Student: Which surface of the target does this nanobody cover?

Tutor: A mostly helical patch of bacterial S-adenosylmethionine decarboxylase, where hydrophobic side chains lie among charged ones. Every structure and binding verdict here comes from computation, not experiment.

Student: Here is the target: MFLKDTFGIKAGTLSPDTEQTTFHIYYKETQPMSALALKRQEAFEPVASSPKAFETQQVWGIASAIDIYNCNPDTIRDADAIRRFVVELCDLIEMRRFGETQVVHFGEDERVAGYSMVQLIETSLISGHFANLTNAVYLDVFSCKAYDPETVRRFAQNYFGGTHSAINVTMRH

And the starting nanobody: QLQLVESGGGLVQAGGSMRLSCAASRNIDDDIMGWHRQAPGKQRELVAKIFFRYRKYADSVKGRFTISRDNTKNTVYLQMNSLKVEDTAVYYCAAYDPGIERLYWGQGTQVTVSS

In silico complex, binder last:
């Protein structure tokens, strides 16, 4: 049974009823610009990709890294809201979830505190980190089944209430 | 805070075509927009939905119905071709705002397909 369908399935059943990998990010921000970093930056320039473009390039899969800034602090700290996001995203882009969404809060060091999320899907996985200090959301959506990365960015930014976002799309070969 | 007004319904012969419109009272670019229908004595069912570059259709209407949008008019359309008597229903426009998890409905427009 679906937890939620945005239209037409049992949404009103009676109750509503009713929120960083600082190590890698930190080193990236402090490292001098290397030839490898330059190549990655140039190779990963944000590009909105459509399912048709994906299909014509004959790649194994698409990986999207999405950074969302100034998010709603209540939503990113609500584990149930994060689980609902995964359900709604997978319904939108037609990815079949495998198993429960794992949402775990790591909280002892406030510099890095926040939820981490992992969801296996039959065509690969979705993961994210929800940073409390900055109210930022860092999502990774990796799938060998075609999907539109710009659609994912728009949906996620709206869901978490971000004021702006960035996306980097990598074709996996 | 969102009003949805459907128009374009009426009587049409089987095999005919009809276009429904749904005007929204605000920008709907980031809402999941859709059409649902309810035939007499039946549950309301999804007909089609659209979000940005994604569209989904009920199996019963695939190939006959097309959902589209005009962002400059905050309007969503349902083009219905090859209509069947079974398509007779009240058609409702719906909008889902994922940012506040809220679902809005229009008042509906009657579509009657005569044999």
């Amino acid at each position: 049974m679906f937890l939620k369908d945005t239209f037409g399935i049992k949404a009103g059943t009676l109750s509503p009823d009713t929120e960083q990998t600082t190590f890698h990010i930190y080193y990236k921000e402090t490292q001098p610009m290397s030839a490898l970093a330059l190549k990655r930056q140039e190779a990963f320039e944000p590009v909105a990709s459509s399912p048709k473009a994906f299909e014509t390039q004959q790649v194994w899969g698409i990986a999207s890294a999405i950074d969302i800034y100034n998010c709603n602090p209540d939503t990113i700290r609500d584990a149930d809201a994060i689980r609902r996001f995964v359900v709604e995203l997978c319904d939108l882009i037609e990815m079949r979830r495998f198993g429960e969404t794992q949402v775990v809060h790591f909280g002892e060091d406030e510099r890095v505190a926040g939820y981490s999320m992992v969801q296996l899907i039959e065509t690969s996985l979705i993961s994210g980190h929800f940073a409390n200090l900055t109210n930022a959301v860092y999502l990774d959506v990796f799938s060998c089944k075609a999907y539109d990365p710009e659609t994912v960015r728009r949906f996620a930014q709206n869901y978490f209430g971000g004021t702006h976002s960035a996306i980097n799309v990598t074709m996996r070969h | 805070q969102l009003q949805l007004v459907e128009s374009g319904g009426g009587l049409v012969q089987a095999g005919g075509s009809m276009r429904l419109s749904c005007a929204a009272s605000r920008n709907i670019d980031d809402d999941i927009m859709g059409w649902h229908r309810q035939a007499p004595g039946k549950q309301r069912e999804l007909v089609a939905k659209i979000f940005f570059r994604y569209r989904k259709y009920a199996d019963s209407v695939k190939g006959r119905f097309t959902i589209s949008r005009d962002n400059t008019k905050n309007t969503v359309y349902l083009q219905m071709n090859s209509l069947k008597v079974e398509d007779t229903a009240v058609y409702y426009c719906a909008a889902y705002d994922p940012g506040i998890e809220r679902l809005y409905w229009g008042q509906g427009t009657q579509v009657t397909v005569s044999s």

With each chain numbered sequentially, how do they meet?

Tutor: In the binder's CDR2, Phe51 rests on target Leu92, Thr151, Arg154 and Phe155, while binder Arg53 pairs with target Asp148. CDR3 reaches target Arg84, Glu88 and Tyr159.

Student: What does I32V/Y54A/R55I do?

Tutor: It scores above the start and becomes the current lead. In CDR2, Tyr54 lay against target Ile93, Asp148 and Thr151, hydrogen-bonding to the Asp148 backbone; the small Ala54 touches target Leu92 instead. Val32 in CDR1 keeps its contact with target Phe7, and position 55 has no steady partner either way. Less bulk may let CDR2 settle differently, but no substitution can be credited alone.

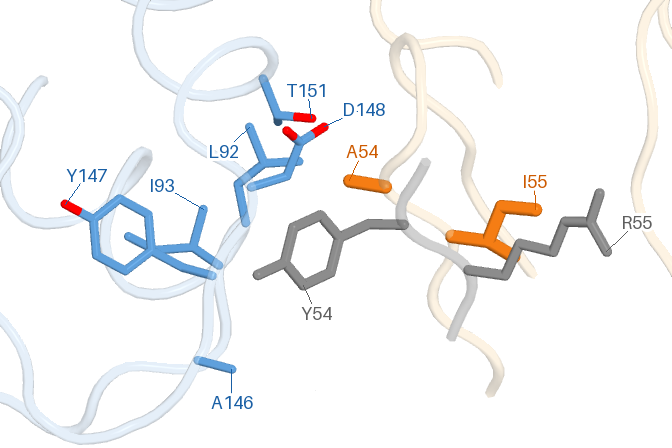
Y54A/R55I near target Leu92, Ile93, Asp148 and Thr151, with old side chains gray, new ones orange and target residues blue. Here and below, any dashes link polar atoms that lie close in one sampled model; only those that persist from model to model count as bonds in the text.

Student: And K56H/E101R on top of that?

Tutor: This mutant comes out ahead in the prediction, so both substitutions join the current lead. Binder position 56 trades a salt bridge with target Asp91 for ring packing against His24, Ile25 and Leu92. In CDR3, Arg101 gives up glutamate's salt bridges to target Lys4 and Arg84 and lies along Arg84 and Tyr159. The pose shifts, adding bonds from binder Asp30 to target Arg154 and binder Tyr96 to target Arg84. These gains may outweigh having two positive charges close together.

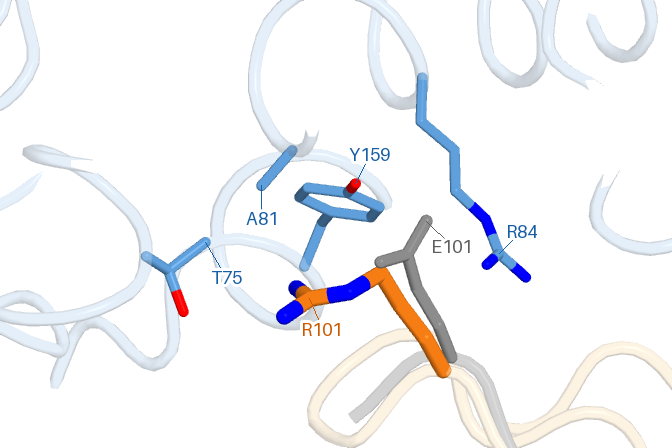
E101R beside target Arg84 and Tyr159, with the old binder laid onto the new pose.

Student: How does D30S/F52D/P98N fare?

Tutor: It scores about level with the current lead, which stays. Binder Ser30 loses the salt bridge to target Arg154, while Asp52 forms one in place of aromatic packing, though near the target's negative Asp148. Binder Asn98 keeps proline's neighbours and adds hydrogen bonds to target Phe155 and Asn158. Gains and losses plausibly cancel.

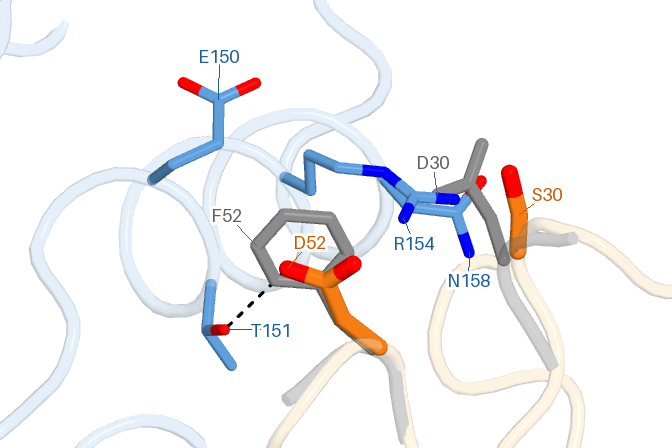
F52D/D30S near target Thr151, Arg154 and Asn158, with the old binder laid onto the new pose.

Student: What about F52E/Y96F?

Tutor: It is predicted to impair binding greatly. Binder Glu52 makes a salt bridge with target Arg154 but loses the ring's contact with Glu150. Without its hydroxyl, binder residue 96 cannot hydrogen-bond to target Arg84 and Glu88, and moves against Tyr159. An acid at 52 was tolerated in the previous mutant, so suspicion falls on the missing hydroxyl.

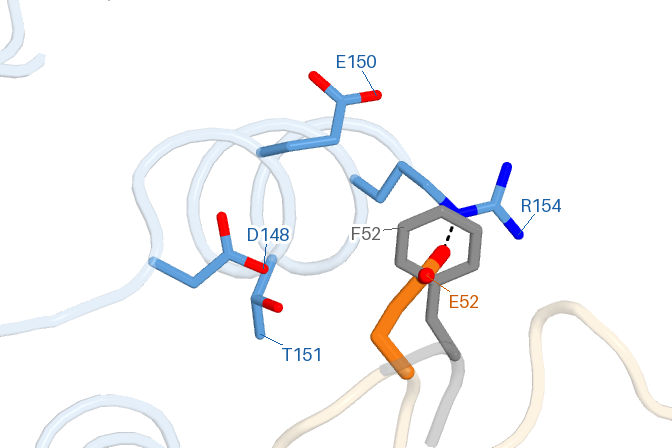
F52E among target Asp148, Glu150, Thr151 and Arg154.

Student: And F52N/I55W?

Tutor: That scores far below the current lead. Binder Asn52 hydrogen-bonds to target Thr151 but no longer touches Glu150, and Trp55 only grazes target Ile9, Lys10 and Gly12. Asparagine offers target Arg154 neither a ring nor an opposite charge, which may matter, as may the bulky tryptophan.

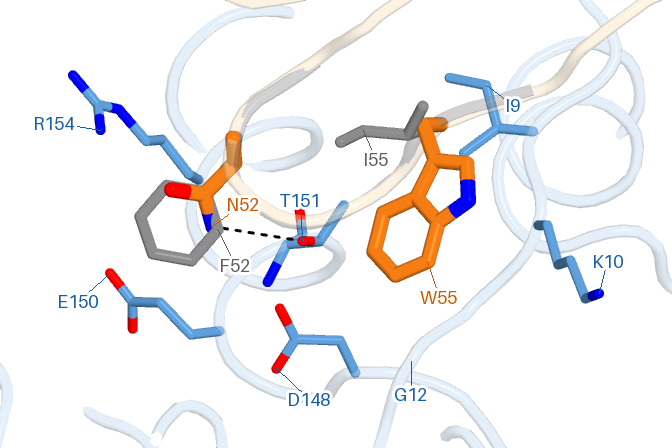
F52N/I55W with target Ile9, Lys10, Thr151 and Arg154, the old binder laid onto the new pose.

Student: What happens with D29Q/R101D?

Tutor: It falls far behind in the prediction. Binder Asp29 only brushed target Arg154, whereas Arg101 lay against target Arg84 and Tyr159. A short aspartate might lose that packing, but the mutant cannot be placed reliably, so no new contacts explain the result.

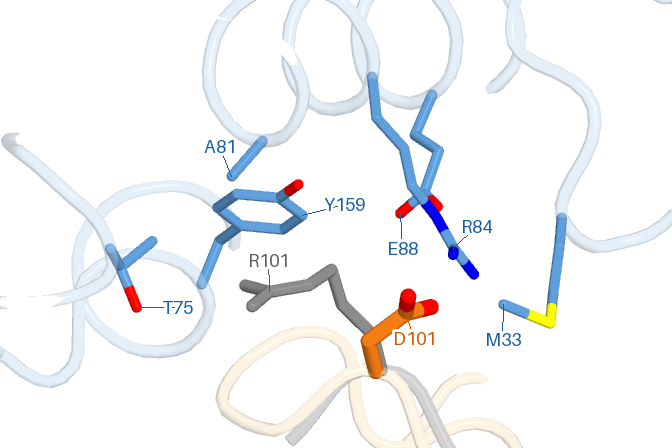
R101D near target Arg84, Glu88 and Tyr159, with the mutant laid onto the earlier pose.

Student: F51V/H56Y?

Tutor: The pair is predicted to impair binding severely, and its pose is uncertain. Valine probably cannot span the target surface from Leu92 to Phe155 as binder Phe51 does, and tyrosine may crowd the spot beside target His24 and Ile25 where His56 fitted.

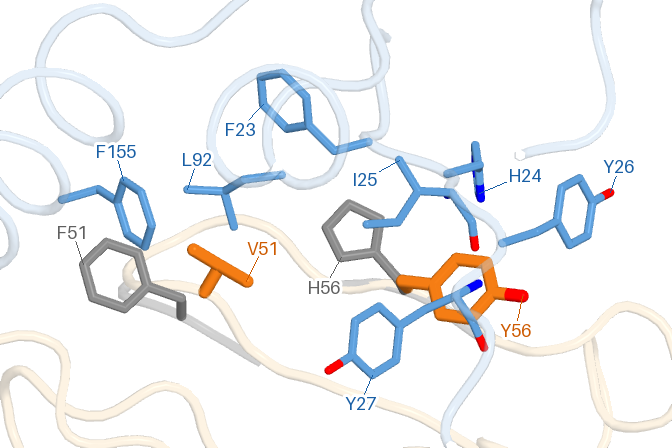
H56Y/F51V near target His24, Ile25, Leu92 and Phe155, with the mutant laid onto the earlier pose.

Student: How about F51G/I55R?

Tutor: It scores far below the current lead, again without a dependable pose. Glycine removes the binder ring that covered target Leu92 and Phe155, and may loosen CDR2. Position 55 had no steady partner and simply regains its starting residue, so Gly51 is the likelier cause.

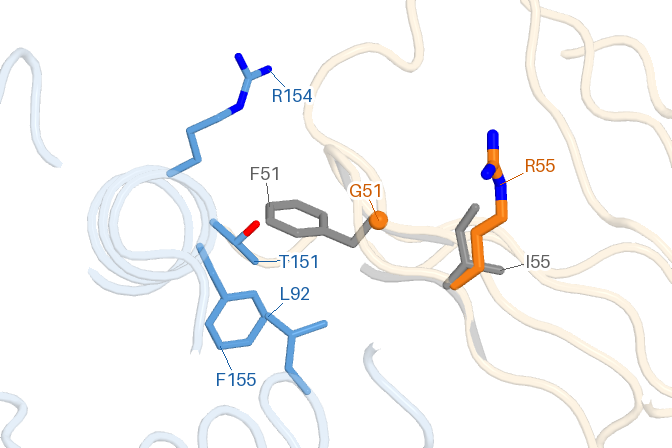
F51G/I55R with target Leu92, Thr151, Arg154 and Phe155, the mutant laid onto the earlier pose.

Student: What does F52Y/Y96F/D97S give?

Tutor: It comes out behind in the prediction. Binder Tyr52 preserves the packing on target Glu150, Thr151 and Arg154, and Ser97, like aspartate, only skims target Asn158. Binder Phe96, however, loses its hydrogen bonds and moves to target Tyr26 and Tyr27, while Arg101 leaves target Arg84 and Tyr159. This again suggests that the hydroxyl anchors CDR3.

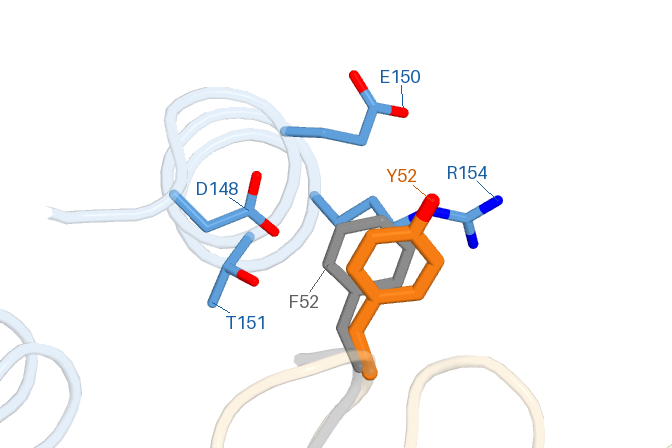
F52Y against target Glu150, Thr151 and Arg154, with the old binder laid onto the new pose.

Student: And F51Y/R53W/G99L?

Tutor: This mutant scores far below the current lead. It puts a hydroxyl on the binder's well-packed Phe51, removes the charge that paired with target Asp148, and adds bulk where Gly99 passed close to target Asn158 and Tyr159. Any of these could hurt, and there is no trustworthy pose to tell them apart.

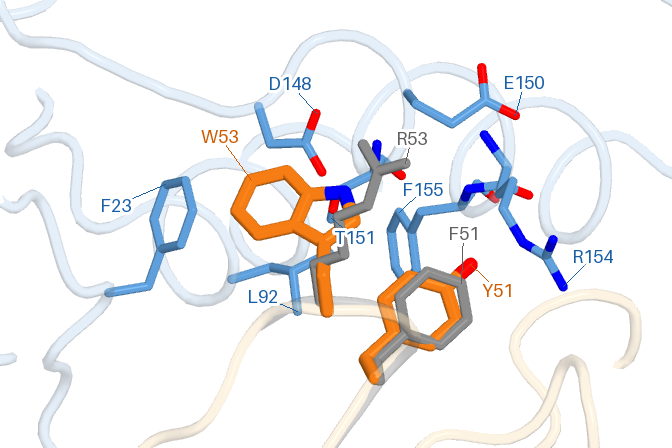
R53W/F51Y near target Leu92, Asp148 and Phe155, with the mutant laid onto the earlier pose.

Student: What of G99H/R101D?

Tutor: It is predicted to impair binding sharply. Binder His99 gains a hydrogen bond to the backbone of target Asn158, and Asp101 swaps arginine's packing for a salt bridge with target Arg84. Yet the pose shifts and binder Tyr96 loses both hydrogen bonds. Matching charges apparently does not repay those losses.

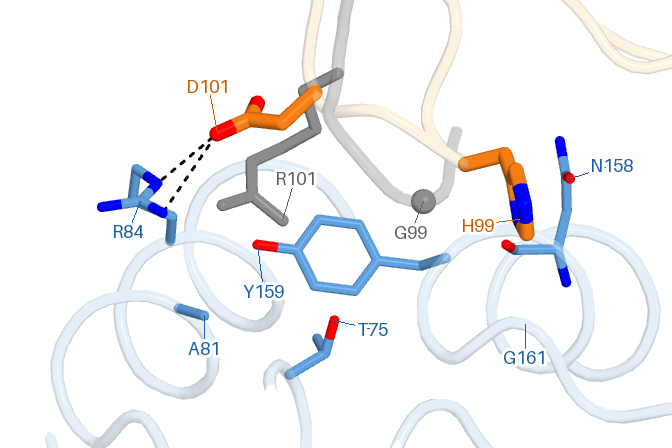
R101D/G99H beside target Arg84, Asn158 and Tyr159.

Student: How does F51V/G99R do?

Tutor: It lands far behind in the prediction. Binder Val51 reaches only target Leu92, giving up Thr151, Arg154 and Phe155. Binder Arg99 now leans on target Asn158, but Asp30 loses its backbone hydrogen bond to that residue. The shrunken contact at 51 fits a need for the full ring, though Arg99 may contribute.

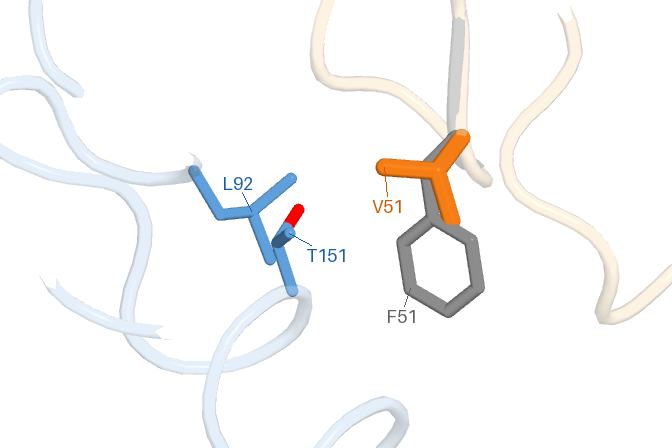
F51V with target Leu92 and Thr151, the old binder laid onto the new pose.

Student: And F52W/Y96N/R101Y?

Tutor: It scores far below the current lead and adopts a different pose. Binder Trp52 retains only target Arg154, the short Asn96 hardly reaches target Glu88, and Tyr101 lies on target Arg84 and Glu88. With the whole binder repositioned, blame is hard to assign.

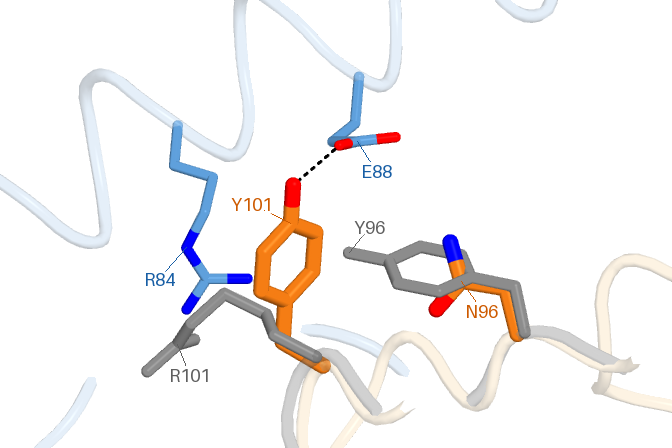
R101Y/Y96N near target Arg84 and Glu88, with the old binder laid onto the new pose.

Student: What about H56N/D97N?

Tutor: The prediction is roughly a tie, and the current lead stays. Binder Asn56 replaces histidine's packing with a hydrogen bond to target Glu94, perhaps a fair exchange, and Asn97 loses only a faint touch on target Asn158. The salt bridge from binder Asp30 to target Arg154 also disappears, suggesting it is dispensable.

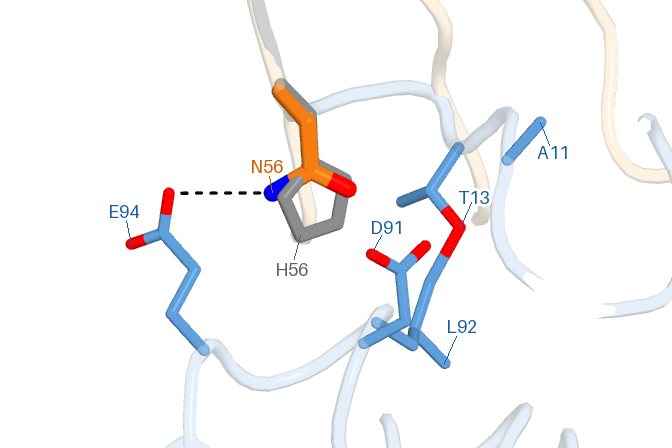
H56N near target Asp91, Leu92 and Glu94, with the old binder laid onto the new pose.

Student: And D97G/R101K?

Tutor: That comes out far behind in the prediction. Binder Lys101 finds a salt bridge with target Asp78 but stays near the positive Arg84 without arginine's packing. Gly97 has no steady partner and may make CDR3 floppier. Binder Tyr96 again loses both hydrogen bonds, a plausible source of the drop.

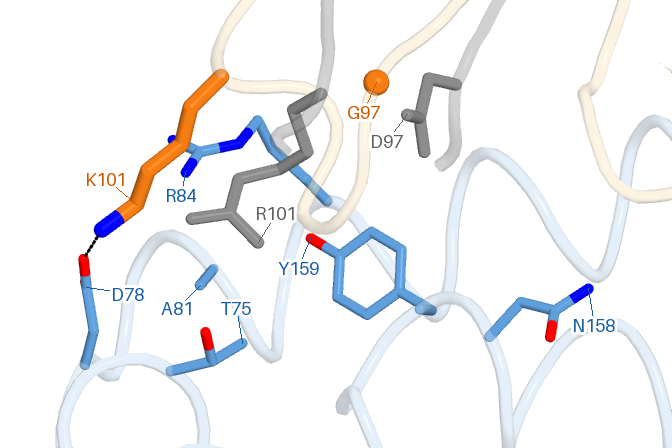
R101K/D97G with target Asp78, Arg84, Asn158 and Tyr159.

Student: Which design is best overall?

Tutor: The one carrying I32V/Y54A/R55I/K56H/E101R, which scores far above the start and has a confidently predicted interface: QLQLVESGGGLVQAGGSMRLSCAASRNIDDDVMGWHRQAPGKQRELVAKIFFRAIHYADSVKGRFTISRDNTKNTVYLQMNSLKVEDTAVYYCAAYDPGIRRLYWGQGTQVTVSS

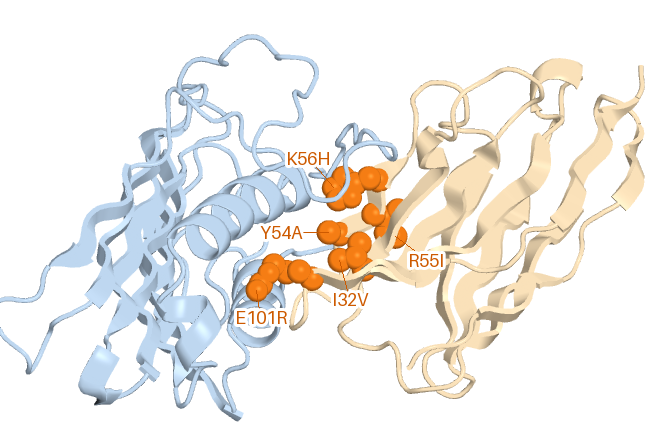
The whole final complex, target pale blue and binder pale orange, with side chains that differ from the start as orange spheres.

Student: So what does this target want from a binder?

Tutor: The predictions favor phenylalanine at binder position 51, covering target Leu92 and Phe155, and tyrosine at 96, bonding to target Arg84 and Glu88. They favor arginine at 101, seemingly for its packing along target Arg84 and Tyr159. Around these, binder Lys49 and Arg53 pair with target Asp91 and Asp148, Phe52 lies on target Arg154, and a small Ala54 and compact His56 meet target Leu92. Aspartate at 52 and asparagine at 56 are tolerated in the combinations tried.

They disfavor replacing the binder's Phe51, removing the Tyr96 hydroxyl, or gaining a salt bridge at 101 at the cost of packing. Every mutant that enlarges Gly99 also falls behind. Since substitutions always come in groups here, each of these preferences remains an inference.